Q: What surface does this nanobody cover on its target, the terminase small subunit?

A: It covers a helical face with acidic patches, a pair of arginines, and a stretch of leucine, tyrosine and methionine side chains. The structures and binding outcomes here are all computational estimates, and none has been measured.

Q: The target sequence is: MSEVTELENQKDQYKELIATRDAIKRLESNPDFKKVIIDQYCIKECARYIGVAGDPAVSKEDRDLALEMGKAGQHLKRWLNVSIRMGDHAENELPELENAITEVQSQSGE

The starting nanobody is: QVQLQESGGGSVQAGGSLKLSCAASGRVFSFYAIGWFRQAPGQDREFVATIGRRGSTDYADSVKGRFTISRDNAKNTGYLQMNSLKPEDTAVYYCAAGLLFLPDGEAITQYWGQGTQVTVSS

The two are predicted to dock like this:
């Protein structure tokens, strides 16, 4: 794989990370996303499952399943947060990556 | 494609120092961020340090002020200088190359080394 091709692949990956971050930010500015996904699902529904996981009247098998269901909201919130931070990192690095591509193209006559 | 090989591990007394090297093969090593991770027996692999293509660095809180990551792109080599070593630093240390590394251990990694043992006795 040529140096130019490898750097262009990295640029495409950075652009995907930036696009994902931008899409998440648009979702987070949407009141229905905040209400339904963040507040209702990630917080309230997952808290209900944690309550089931601690209920001695519920079978152990169902308590174990409820515990896993109760974690789901934090996994989603973590993924959203990480995806934003990866996009921010990619955006900060993109100008230097573009300079590197230009530099390599200039040296190779591309 | 990149192949990574760590070296410089060994045994040292608490308070001592070691310098790990991560030698890379491949024409494009300088275009990757370099990360160091470590794994003690029975523990999850944990982030130690990263250095970006332009030399920006981040460290895990547990090693800040004691460890220094660096790179020499002309030699296709990354380094981890470990000072003031403690018994809790005992682990297998892995070098990684990737698109990015975040300080909390989240990363887009593409290549991993085989690891080098570091043992710090009290």

With each chain numbered sequentially, not by an antibody scheme, what touches what?

A: CDR1 lies against target E3, E6 and L7, and CDR2 arginines pair with target E93 and E96. CDR3 sets hydrophobic side chains against target Y14, L17 and M86, and acidic ones against target R78 and R85.

Q: How does the nanobody fare with R27W and L102I?

A: The pair is predicted to be severely damaging. Originally, R27 in CDR1 rests on target E3, and L102 in CDR3 on target R85. The mutant cannot be placed reliably, so its contacts are unknown.

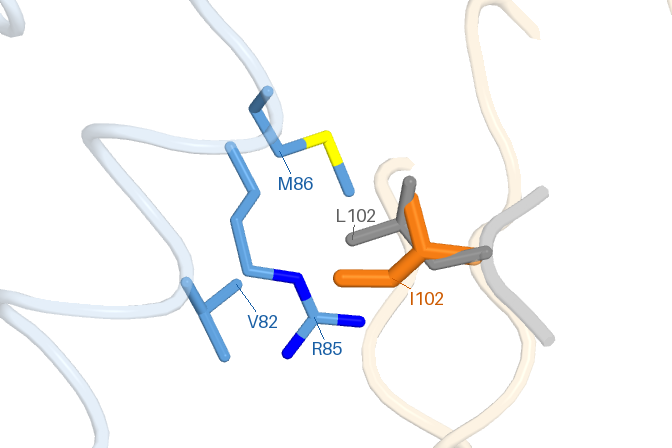
L102I is shown near target V82, R85 and M86, with the old side chain gray, the new one orange and target residues blue. These views use one predicted model apiece and draw its polar contacts as dashes; a bond that most other predictions lack is treated as absent in the text.

Q: What about R53L with L99Q?

A: This mutant is far less likely to bind, by the model, and has no dependable pose. Leucine cannot form R53's salt bridge to target E93, and glutamine may poorly replace L99's packing against target Q10, Q13 and Y14.

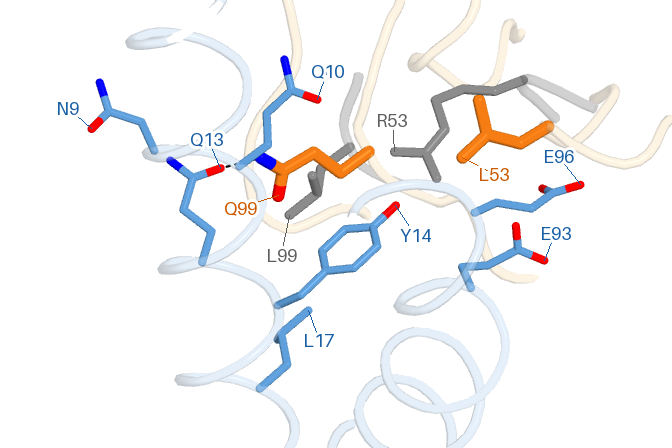
L99Q and R53L appear with target Q10, Q13, Y14 and E93.

Q: And V28A with G52S?

A: It is superior by the score and becomes the current lead. In CDR1, alanine gives up valine's contacts with target E3 and E6, while S52 in CDR2 grazes target E93. Binder R27 gains contact with target E6, and binder R53 trades its bonds to target E93 for a hydrogen bond to target Y14. That rearrangement may be the benefit.

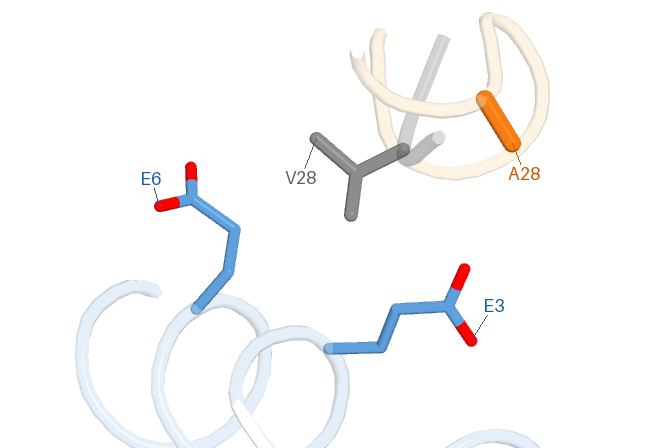
V28A is shown beside target E3 and E6.

Q: What happens on adding F31L, R54G, F101I and D104T?

A: Together they are predicted to be advantageous, and this mutant is now the current lead. L31 keeps phenylalanine's contacts with target E3, L7 and Q10, but touches target E6 instead of target V104. G54 gives up most packing on target E96, and position 101 still just brushes target H89. T104 replaces aspartate's salt bridges with a hydrogen bond to target R85, which binder E106 now pairs with too. No substitution can be credited alone.

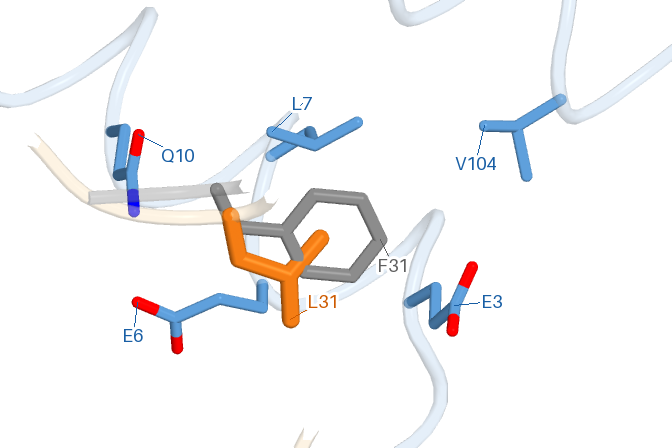
F31L appears among target E3, E6, L7, Q10 and V104.

Q: How do L31M and I101N do?

A: They are far inferior by the score, with no trustworthy pose. Flexible methionine may fit target E3, E6 and L7 less well than leucine, or polar asparagine may unsettle CDR3 near target H89.

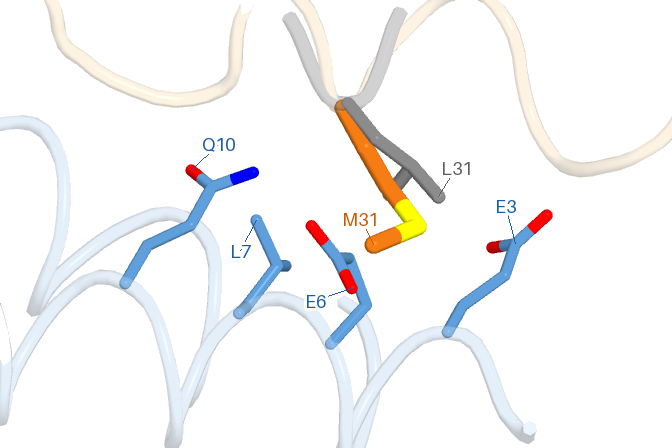
L31M is laid onto the earlier design's pose beside target E3, E6, L7 and Q10.

Q: What of R27K, L31I, S52E and Q110I?

A: Binding becomes much less likely, by the model. In the current lead, R27 bonds to target M1's backbone and target E6, L31 nestles against target L7, and S52 and Q110 skim target E93 and E6 respectively. Glutamate beside target E93 could be repelled, but without a reliable pose that is conjecture.

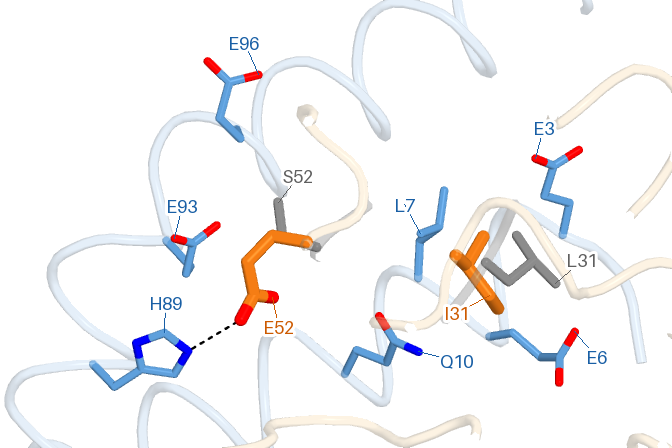
L31I and S52E are shown with target E3, E6, L7, Q10 and E93.

Q: And L99V with L102P?

A: These CDR3 substitutions are predicted to be highly damaging. The shorter V99 retains target Q10 and Y14 but loses Q13, while P102 retains target M86 and H89 but loses R85. New contacts from binder R53 and L100 do not compensate. Leucine's reach may matter, and proline may also distort the loop.

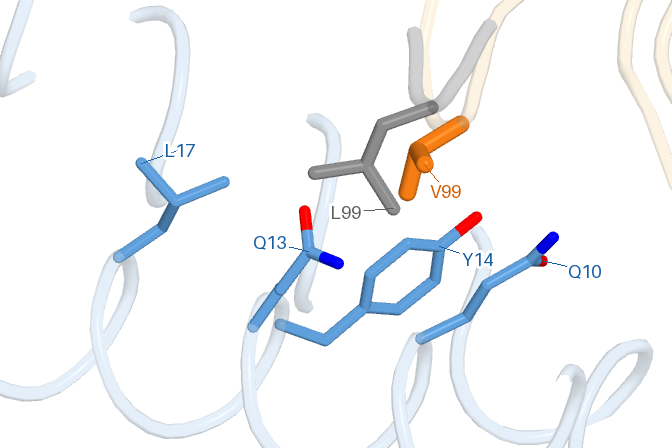
L99V appears beside target Q10, Q13, Y14 and L17.

Q: What do I34V and T109I do?

A: They make the nanobody more likely to bind, by the model, and both join the current lead. Neither position, in CDR1 and CDR3 respectively, touches the target consistently before or after, so contacts do not explain the gain.

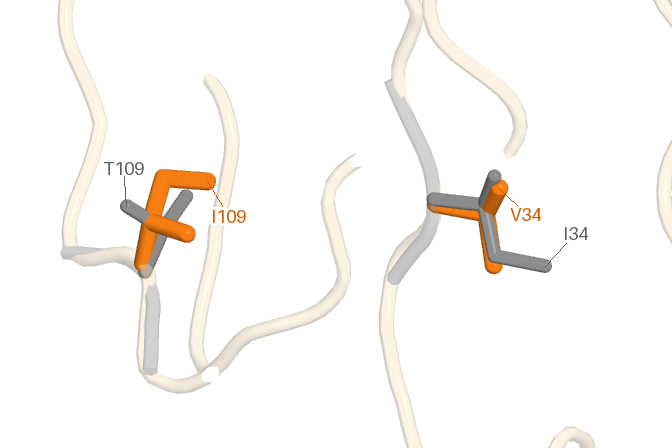
I34V and T109I are shown with no target residue close enough to draw.

Q: How about L31N with I108P?

A: By the score, it is greatly inferior. N31 keeps the backbone hydrogen bond to target Q10 but no longer lies against target E3, E6 and L7. P108 loses isoleucine's hold on target L17 and M86, and binder R53 loses its hydrogen bonds to target Q10 and Y14. Reduced hydrophobic packing in both loops is a plausible cause.

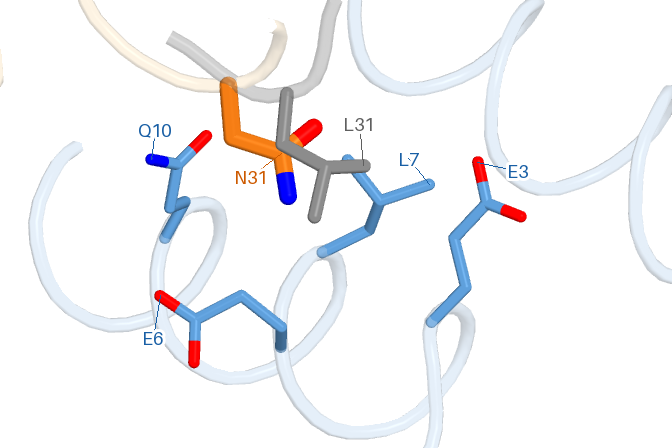
L31N is shown with target E3, E6, L7 and Q10.

Q: And R53S with L100I?

A: Heavy damage is predicted, and no convincing pose emerges. Serine lacks the length and charge with which R53 reaches target Q10, Y14 and E93. Isoleucine also reshapes the side chain lying on target M86 and H89, so either could contribute.

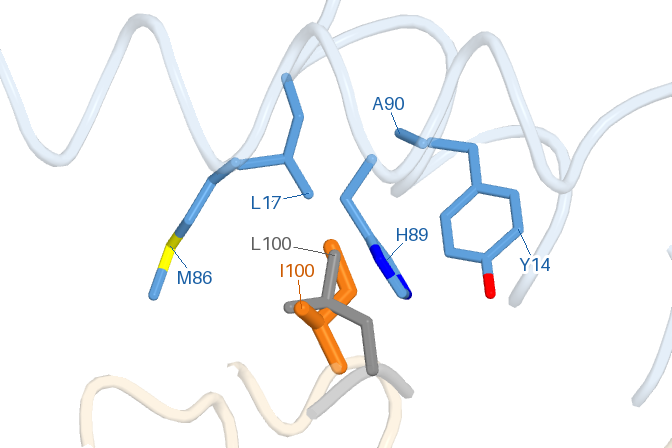
L100I appears near target Y14, L17, M86 and H89.

Q: What if L100I comes with T104I?

A: That mutant is inferior to the current lead by the score. I100 keeps target M86 and H89 and adds Y14 and L17. I104 merely rests against target R85 where threonine hydrogen-bonds, and binder E106 loses its salt bridge there. The extra packing may not repay the lost polar contacts.

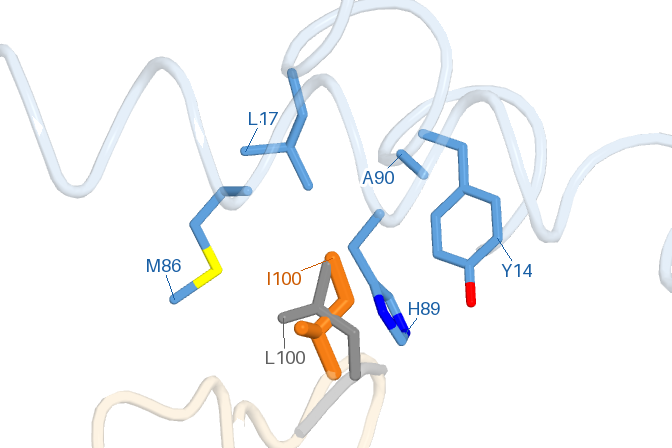
L100I is shown among target Y14, L17, M86, H89 and A90.

Q: What comes of A28Y, L31N, T104A and E106W?

A: The set is predicted to be very damaging. Y28 leans on target E3, and N31 hydrogen-bonds to it but loses target E6. A104 exchanges the hydrogen bond to target R85 for a backbone one to target R78. W106 covers target W79, V82 and M86 but forfeits the salt bridges to both arginines. Leaving those charges unpaired may be part of the cost.

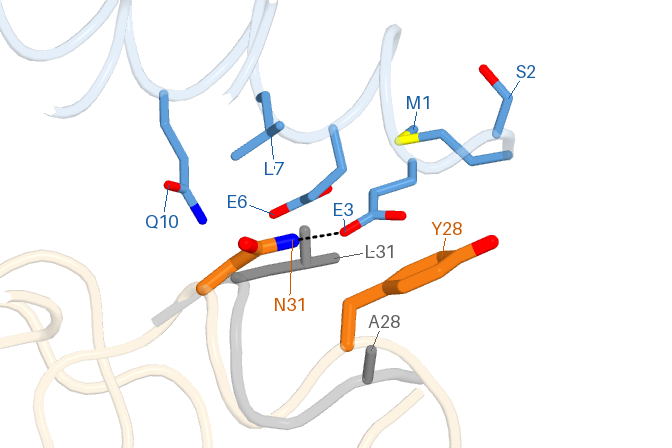
L31N and A28Y appear with target E3, E6, L7 and Q10.

Q: How does A33P with T104D compare?

A: It is predicted to be tolerated, about level with the current lead, which stays. Position 33 makes no lasting contact either way. D104 turns the hydrogen bond with target R85 into a salt bridge, while binder E106 and R53 lose theirs to target R85 and E93 respectively. Those bridges thus seem replaceable.

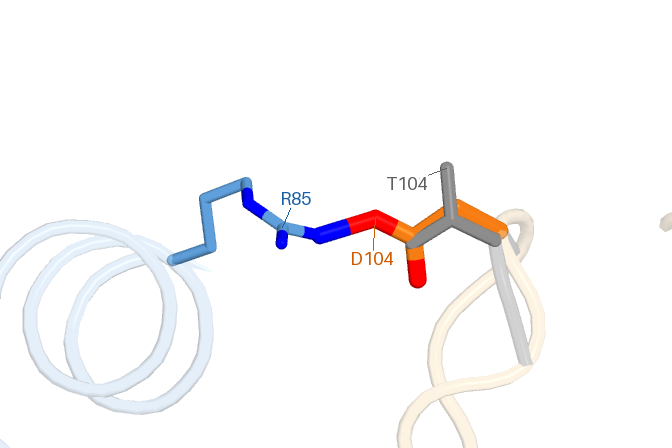
T104D is shown beside target R85.

Q: And A33P with D58Y?

A: The mutant is about as likely to bind, by the model, and is not carried forward. Neither position engages the target steadily. Binder Y32 gains a hydrogen bond to target E6, perhaps offsetting binder R53's lost bridge to target E93.

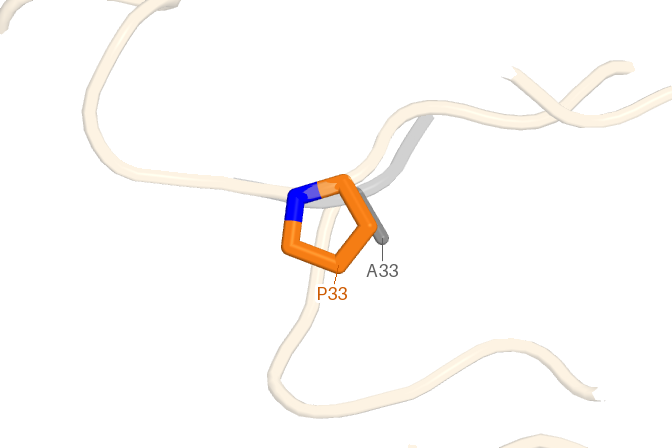
A33P appears with no target residue near enough to draw.

Q: What about R27D, R53N, L102W and A107Y?

A: This is far inferior by the score and cannot be placed with confidence. Aspartate may be repelled by target E6, and asparagine removes a positive charge near target E93. The aromatic rings could crowd target M86, which L102 lies against and A107 grazes.

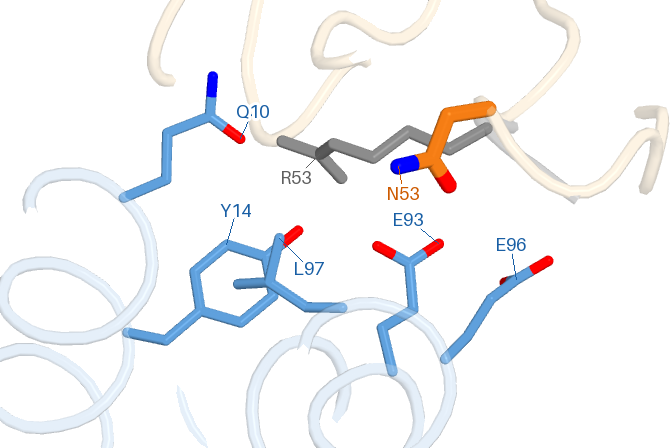
R53N is laid onto the earlier design's pose near target Q10, Y14, E93 and E96.

Q: And L102I with T104P?

A: It is less likely to bind, by the model. I102 keeps leucine's contacts with target R85, M86 and H89, but P104 hardly reaches R85. Binder P103 gains a backbone hydrogen bond to that arginine, while binder E106 and R53 lose salt bridges. Losing threonine's hydroxyl or stiffening the loop may contribute.

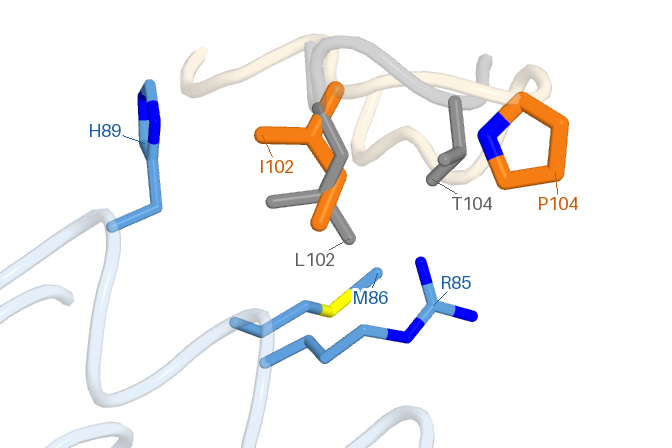
L102I and T104P are shown with target R85, M86 and H89.

Q: Which design is best overall?

A: It is the current lead, carrying V28A, F31L, I34V, G52S, R54G, F101I, D104T and T109I. It is far more likely to bind than the start, by the model, though its predicted interface is only moderately confident.

Its sequence is: QVQLQESGGGSVQAGGSLKLSCAASGRAFSLYAVGWFRQAPGQDREFVATISRGGSTDYADSVKGRFTISRDNAKNTGYLQMNSLKPEDTAVYYCAAGLLILPTGEAIIQYWGQGTQVTVSS

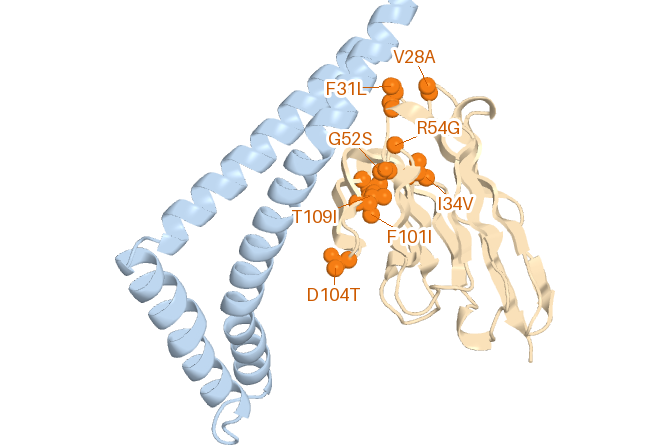
The whole final complex shows the target in pale blue and the binder in pale orange, with side chains that differ from the start as orange spheres.

Q: So what does this target want from a binder?

A: The predictions favor aliphatic packing flanked by complementary charges. Binder L31 sits against target E3, E6 and L7, while binder L99, L100, L102 and I108 cover the patch around target Y14, L17, M86 and H89. Arginines at binder positions 27 and 53 suit the surfaces around target E6 and E93. Binder E106 pairs with target R78 and R85, with threonine or aspartate at binder position 104 as a further polar partner for R85.

They disfavor mutants that remove the charges at 27, 53 or 106, replace those leucines even with similar residues, or put proline at 102, 104 or 108. Because the substitutions come in groups, each preference for a single position remains an inference.